The target is human HMCES, a protein that processes abasic sites in DNA: CGRTSCHLPRDVLTRACAYQDRRGQQRLPEWRDPDKYCPSYNKSPQSNSPVLLSRLHFEKDADSSERIIAPMRWGLVPSWFKESDPSKLQFNTTNCRSDTVMEKRSFKVPLGKGRRCVVLADGFYEWQRCQGTNQRQPYFIYFPQIKTEKSGSIGAADSPENWEKVWDNWRLLTMAGIFDCWEPPEGGDVLYSYTIITVDSCKGLSDIHHRMPAILDGEEAVSKWLDFGEVSTQEALKLIHPTENITFHAVSSVVNNSRNNTPECLAPV

The starting binder is a nanobody: EVQLVESGGRLVRTGGSLRLSCAASGRTFSTYAMGWFRQAPGKEREVVAAISWSGGITWHADFVKGRFTISRDNAKNTVYLQMNSLKPEDTAVYYCAARLYTLYDSPKEYDYWGQGTQVTVSS

Predicted starting complex, target first:
């Protein structure tokens, strides 16, 4: 998983993240660093995307079931990284394989600190390798959506009303992530950054790609992954598995260029 | 934080029409997606129709499509279910329910519930 869409305006995104705390109280997540949120149909590594994490990461004695939403850098920068420029990291931290997460220091250490997050997206892109050619077919992959009577066309750019019919009730993809906090050696703000945990693809996606993000399907899974105050690392890792509750459609090659940020990136072809 | 009171349930003949209302008390009705649910004796509660917080998105179960219509009036803090072409199998207690912003087609996603109103359809 190396490309996502996360294009909703901040207010729409926040409403899509309504949740219940452990007492059954309806809440919206509280934003941190909202000005760093950069919505786009075409997010790539090193860009900022919103994640959910427990309030307990920020406030001593906070209710660990309460959620913060914050933009973080995609591509985990370990707290021990010594260079001044994170782009000089010599290994790829865009993703973290679930089968080796407890063996890789870059992921094991923050995971042991309870630094679990939920990475939010409209969905993600994968490129299907076509045998006998160098060409690859991109797909947009997302949770099945409730079919409404006034559903618009995904990716149509024709009117605000069509956009609202598709996106105002969109179910965001919720992926399991690990984050870390890096203090630049020359000073400045602490850098929050994340990796997306990956698993073997479910049968439904195996013809597109052999790996998929670890998807947290439903509020129970999301709550348990986030709640490092009540859910141990060992229990949390039981949530990491493939899911068949996923759908997709082919998209045009417009998405191939990461500078393209238009609804066409995820429109069905 | 929202209190819901349904009204309008009564006995009607097969083929008749009925309009249910759900009055909400609370300053933030416009932040809630609303649903109508029904429960017949011995059966599980099932979703009938739902409407998003703004009213811009609606959903209806297949078994009521073309016969029932959900709507809302945010100025009056009220959600409605217009029920046409009623059948004996529509006999149930009808509940309205609320959750923040987005609609869902499952009762477990809704947090606030009314007391219910009885609809009886005679043959």
């Amino acid at each position: 998983c190396g490309r996502t869409s996360c294009h909703l305006p901040r207010d729409v995104l926040t409403r899509a993240c309504a949740y219940q705390d452990r007492r059954g109280q309806q809440r919206l997540p509280e934003w941190r660093d909202p000005d760093k949120y950069c919505p786009s149909y075409n997010k790539s590594p090193q860009s900022n995307s919103p994640v959910l994490l427990s309030r307990l990461h920020f406030e001593k004695d906070a209710d660990s079931s309460e959620r913060i939403i914050a933009p973080m850098r995609w591509g985990l920068v370990p707290s021990w990284f010594k260079e001044s420029d994170p782009s000089k990291l010599q290994f790829n931290t865009t993703n973290c394989r679930s089968d080796t997460v407890m063996e890789k220091r870059s992921f094991k250490v923050p995971l042991g600190k309870g630094r679990r997050c939920v990475v939010l997206a409209d969905g993600f892109y994968e490129w299907q390798r076509c045998q006998g050619t160098n060409q690859r077919q991109p797909y947009f992959i997302y949770f099945p959506q409730i079919k409404t009577e006034k559903s618009g066309s995904i990716g149509a750019a024709d009117s605000p009303e069509n956009w609202e019919k598709v996106w105002d009730n969109w179910r965001l993809l919720t992926m399991a992530g690990i984050f870390d906090c890096w203090e630049p050696p020359e000073g400045g703000d602490v850098l929050y950054s994340y990796t997306i945990i990956t698993v073997d693809s479910c049968k439904g996606l195996s013809d597109i790609h052999h790996r998929m993000p670890a998807i947290l399907d439903g509020e129970e899974a999301v709550s348990k992954w986030l709640d490092f105050g009540e859910v141990s690392t060992q229990e949390a890792l039981k949530l990491i598995h493939p899911t068949e509750n996923i759908t997709f459609h082919a998209v045009s090659s417009v998405v191939n260029n990461s500078r393209n940020n238009t609804p066409e990136c995820l429109a069905p072809v | 934080e929202v209190q819901l009171v349904e009204s309008g349930g009564r006995l009607v003949r097969t083929g008749g029409s009925l309009r249910l209302s759900c009055a909400a008390s609370g300053r933030t009705f416009s932040t809630y997606a609303m649903g109508w649910f029904r429960q017949a004796p011995g059966k599980e509660r099932e979703v009938v129709a739902a409407i998003s917080w703004s009213g811009g998105i609606t959903w209806h179960a297949d078994f009521v499509k073309g016969r029932f219509t959900i709507s809302r009036d945010n100025a009056k803090n009220t959600v409605y279910l217009q029920m046409n072409s009623l059948k004996p199998e529509d006999t149930a207690v009808y509940y309205c329910a609320a959750r923040l912003y987005t609609l869902y087609d499952s009762p477990k996603e809704y947090d606030y519930w009314g007391q219910g109103t009885q609809v009886t359809v005679s043959s």

Residues are numbered sequentially along each chain, not by an antibody scheme. The site on HMCES spans Arg15 to Leu28, a loop from Ile146 to Glu149, and Glu164 to Arg171. The nanobody meets it mainly through CDR2 and CDR3. All structures and outcomes here are computed predictions, untested by experiment. Each design is compared with its parent, the best design up to that point.

The first design combines I57L and L100S. In CDR2, Ile57 rests against target Thr148, Lys165, Asp168 and Asn169; in CDR3, Leu100 touches target Ala18 and Gln26. Predicted engagement remains steady, so the parent stays. Leu57 keeps only Thr148 and Asn169, while Ser100 hydrogen-bonds to Gln26. A loss and a gain may be cancelling.

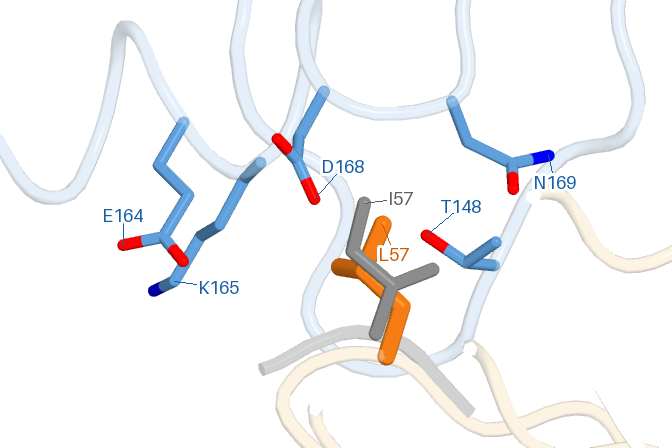
I57L near target Thr148, Lys165, Asp168 and Asn169, with the old side chain gray, the new one orange and target residues blue. These views use one predicted model apiece and draw its polar contacts as dashes; the text counts only contacts that most of the models share.

The next design pairs L100S with S30D, at a CDR1 position with no lasting target contact. It is predicted to associate more readily and becomes the parent. Asp30 also stays clear of HMCES, and Ser100 again trades packing for a hydrogen bond to target Gln26. A small hydroxyl plausibly suits that amide, though either mutation could be responsible.

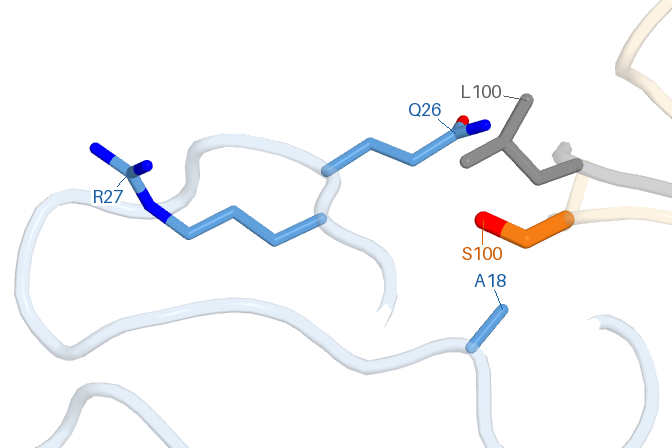
L100S beside target Ala18, Gln26 and Arg27.

T28D alters another noncontacting CDR1 residue, while L103F replaces a CDR3 leucine that leans on target Ile146 and bonds through its backbone to Asn169. Together they leave modelled binding about the same and are set aside. Phe103 retains both interactions and also packs against Asn169, suggesting room for a larger hydrophobic group but little reward.

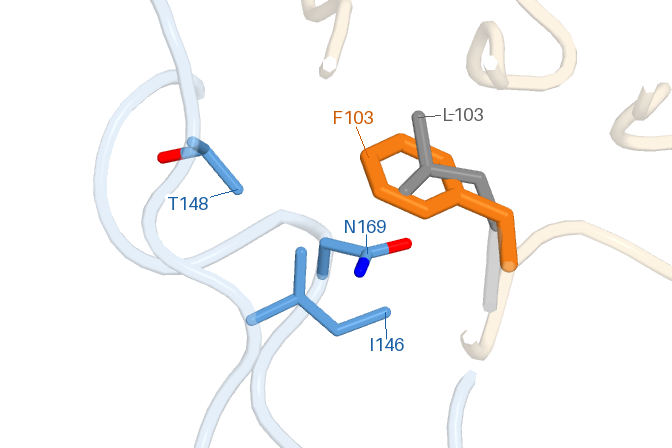
L103F among target Ile146, Thr148 and Asn169.

R27F and T31E change CDR1 residues outside the interface, and T102Q changes a CDR3 threonine touching target Asn169. This variant's engagement is expected to hold level, and the parent stands. Gln102 adds contact with target Ala16 and a hydrogen bond to the Trp170 backbone. Elsewhere, binder Thr58 loses its backbone bond to target Glu149, possibly offsetting that gain.

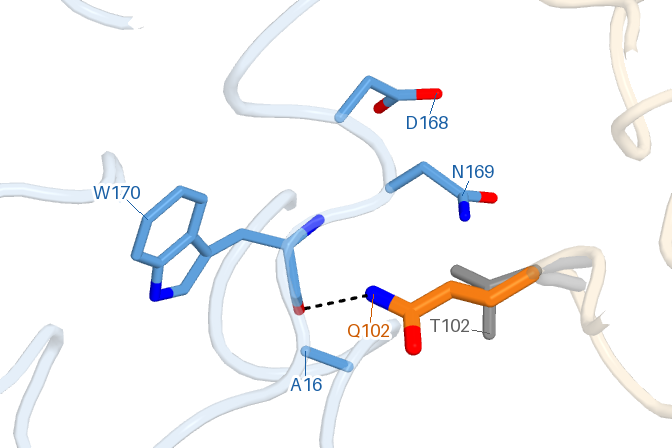
T102Q with target Ala16, Asp168, Asn169 and Trp170.

Next, L103F revisits the leucine on target Ile146, joined by D30S and the CDR2 mutation S54E, both at noncontacting positions. The design is computed to associate about as readily as the parent and is not kept. Phe103 touches target Ile146, Thr148 and Asn169, and the CDR2 backbone bonds to target Ser151, while Ser30 and Glu54 find no partner. Extra contacts need not improve a design.

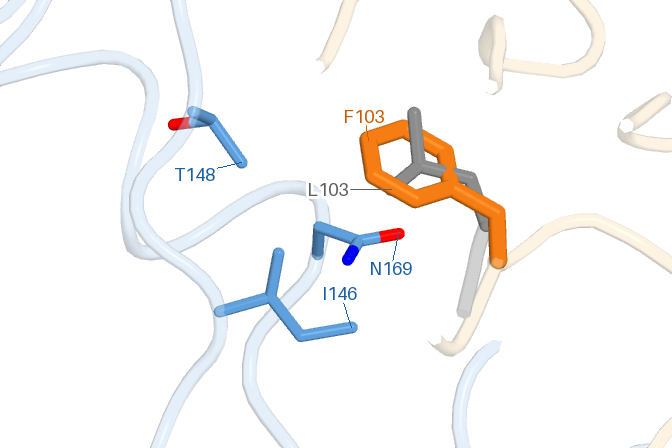
L103F, here accompanying D30S and S54E, beside target Ile146, Thr148 and Asn169.

L103R alone puts a charge in place of the same leucine against target Ile146. In this binder, it sharply reduces predicted binding and is discarded. No reliable bound arrangement emerges, so new contacts cannot be assigned. Arginine probably pays heavily for shedding water beside a hydrophobic side chain, where leucine and phenylalanine both fit.

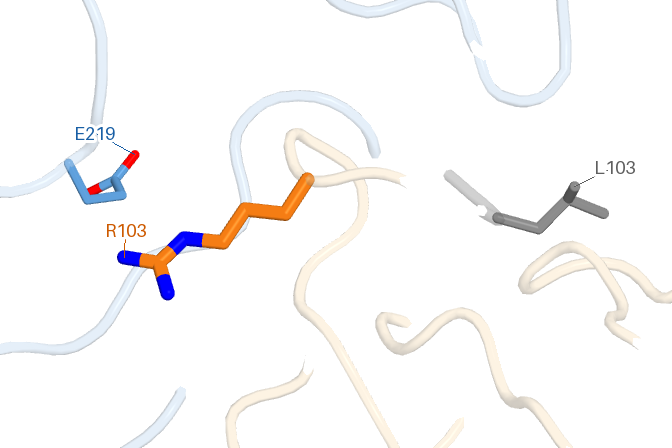
L103R, with the parent overlaid on the new pose and target Glu219 drawn.

T31E and T102Q now appear without R27F, replacing the noncontacting Thr31 and the Thr102 that touches target Asn169. Predicted engagement intensifies, making this the new parent. Glu31 has no steady partner, while Gln102 again reaches target Ala16 and the Trp170 backbone. Glutamine's reach is the likelier explanation, although the pair is not separated. Comparison with the earlier triple suggests that R27F masks the benefit.

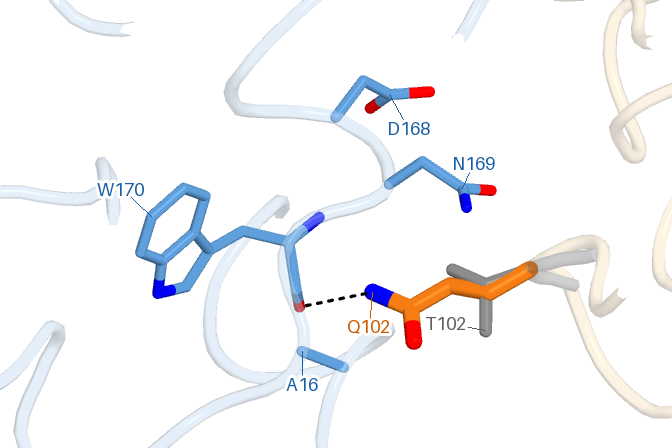
T102Q, here accompanying T31E, near target Ala16, Asn169 and Trp170.

Q102N shortens the side chain that spans target Ala16, Asn169 and Trp170. The variant is predicted to associate less readily, so glutamine stays. Asn102 touches only Asn169, and binder Trp53 loses its hydrogen bond to target Asp168. With the amide unchanged, length appears to be what matters.

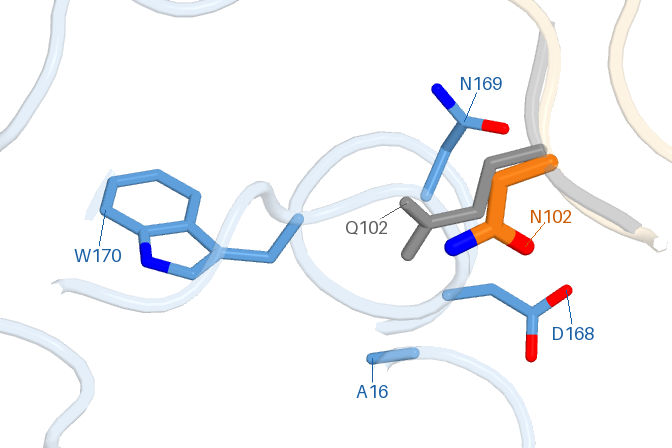
Q102N with target Ala16, Asp168, Asn169 and Trp170.

S54R replaces a CDR2 serine that makes no persistent contact. The mutation reduces computed binding and is dropped. Arg54 forms a salt bridge with target Glu164 but also approaches target Arg15, and binder Ile57 slips off target Lys165 and Asp168. Repulsion and disturbed packing probably outweigh the salt bridge, which fits the earlier tolerance of glutamate here.

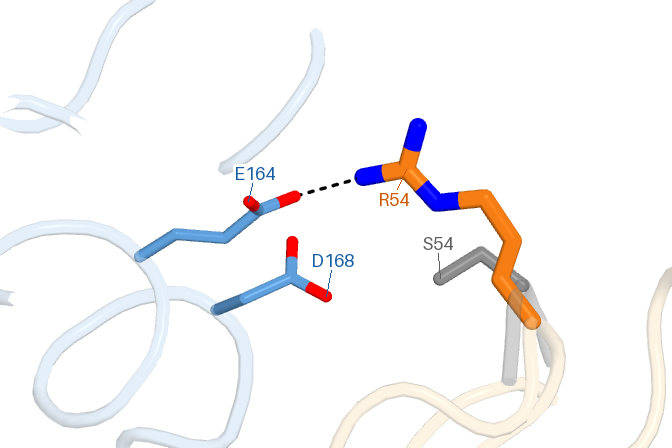
S54R near target Glu164 and Asp168.

D30S and S106R alter CDR1 and CDR3 residues that both lack target partners. Modelled engagement is essentially unchanged, and the parent is retained. Neither new side chain settles on HMCES, although some hydrogen bonds appear elsewhere. Asp30 thus seems dispensable, which points tentatively to L100S as the source of their shared gain.

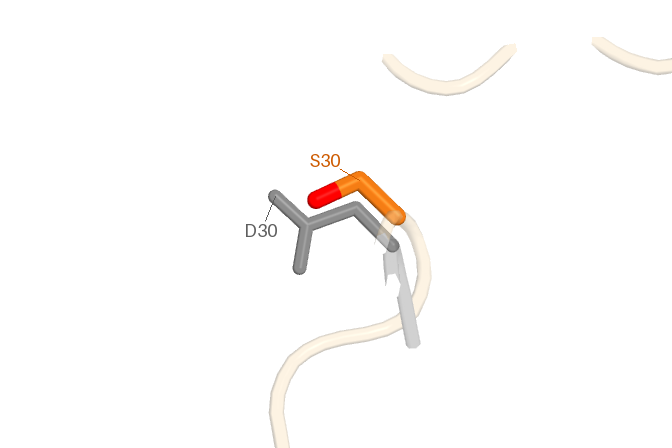
D30S, with no target residue close enough to draw.

W59Y and D111N act on different parts of the site. In CDR2, Trp59 lies on target Ile146 and bonds to the Lys147 backbone; in CDR3, Asp111 bonds to target Gln26. This design is expected to associate more readily and becomes the parent. Tyr59 keeps the Ile146 contact, and its backbone bonds to target Glu149. Asn111 bonds to both Gln20 and Gln26 of the target and packs against the latter. An amide, able to donate and accept hydrogen bonds, may suit these glutamines better than a carboxylate, but neither mutation is tested alone.

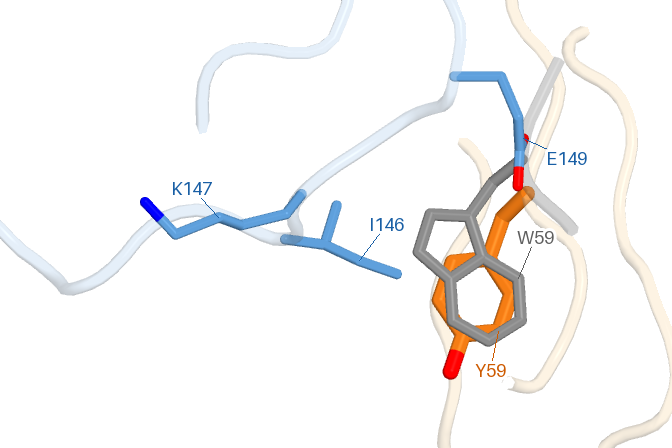
W59Y beside target Ile146, Lys147 and Glu149.

T58E changes a CDR2 threonine held to target Glu149 by backbone and side-chain hydrogen bonds, while L103I reshapes the leucine on target Ile146. The pair does not appreciably alter predicted binding and is not adopted. Glu58 preserves the backbone pairing, and Ile103 keeps its backbone bond to target Asn169 but leaves Ile146. Those surviving bonds may explain the tolerance, although binder Tyr59 and His60 lose theirs to Glu149 at no evident cost.

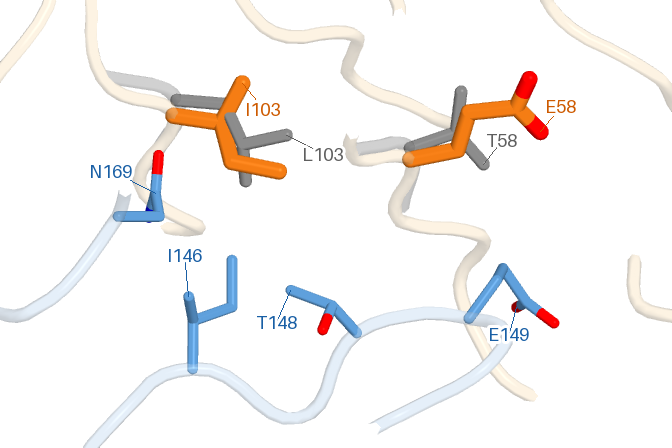
L103I and T58E with target Ile146, Thr148, Glu149 and Asn169.

S100I replaces the serine bonded to target Gln26, and Q102Y the glutamine contacting target Ala16, Asn169 and Trp170. Computed engagement fades, so neither is carried forward. Ile100 touches Gln26 without a hydrogen bond, while Tyr102 keeps glutamine's contacts and adds packing on target Asp168 and Trp170. Binder Tyr59 and His60 lose their bonds to target Glu149, but the previous design tolerates that. The missing hydroxyl at 100 or the bulk at 102 is therefore a likelier cause.

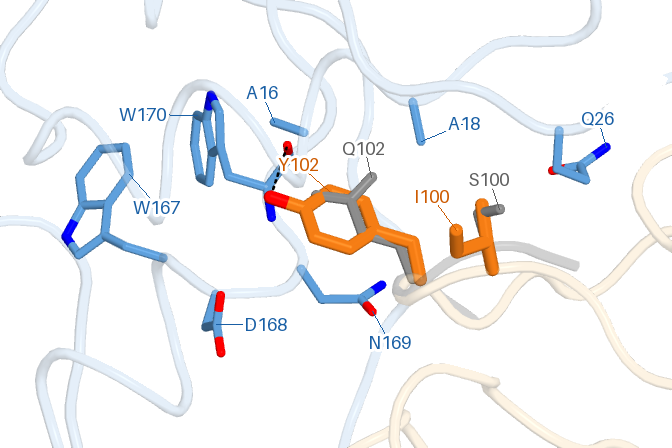
Q102Y and S100I among target Ala16, Ala18, Gln26, Asp168, Asn169 and Trp170.

S106R by itself changes a CDR3 serine with no stable target contact. The variant is predicted to associate as readily as the parent, which stays. Arg106 finds no partner either, so its charge probably has little to act on.

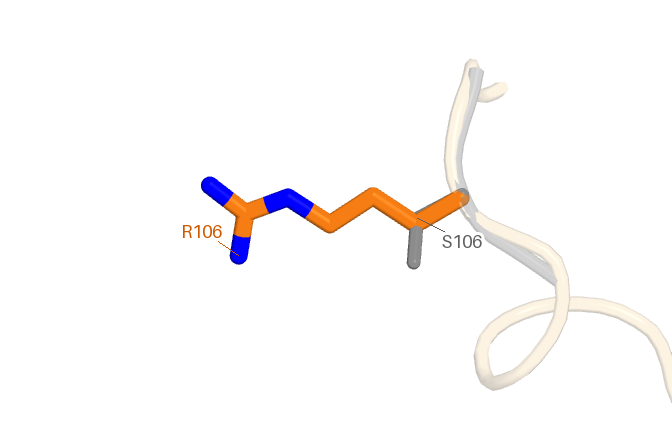
S106R, with no target residue near enough to show.

The best design overall carries S30D, T31E, W59Y, L100S, T102Q and D111N. Its interface is modelled with confidence, and its predicted binding is far better than that of the starting nanobody.

Its sequence is: EVQLVESGGRLVRTGGSLRLSCAASGRTFDEYAMGWFRQAPGKEREVVAAISWSGGITYHADFVKGRFTISRDNAKNTVYLQMNSLKPEDTAVYYCAARSYQLYDSPKEYNYWGQGTQVTVSS

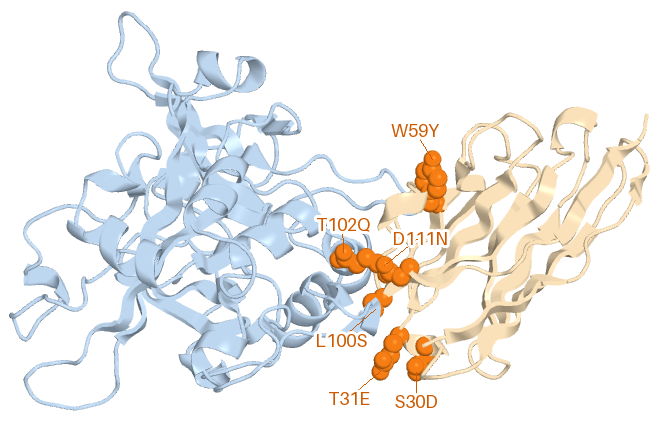
The final complex, with HMCES pale blue, the nanobody pale orange and the mutated side chains as orange spheres.

The predictions favor a binder that combines hydrophobic anchors with polar groups of the proper reach. Binder Trp53 and Tyr101, never varied here, lie against target Arg15. Target Ile146 is covered by an aromatic residue at binder position 59 and leucine at 103, where phenylalanine and isoleucine also appear acceptable. Binder Ile57 rests on target Thr148 and Asp168, and positions 58 to 60 hold target Glu149 largely through their backbone. Facing target Gln20 and Gln26, the favored designs place neutral hydrogen-bonding residues: serine at 100 and asparagine at 111. At 102 they use glutamine, long enough to reach the backbone of target Trp170.

The predictions argue against arginine at the hydrophobic position 103, arginine at 54 near target Arg15, a shorter amide at 102, and isoleucine at 100 combined with tyrosine at 102. Changes at noncontacting positions such as 28, 30 and 106 show no clear benefit of their own.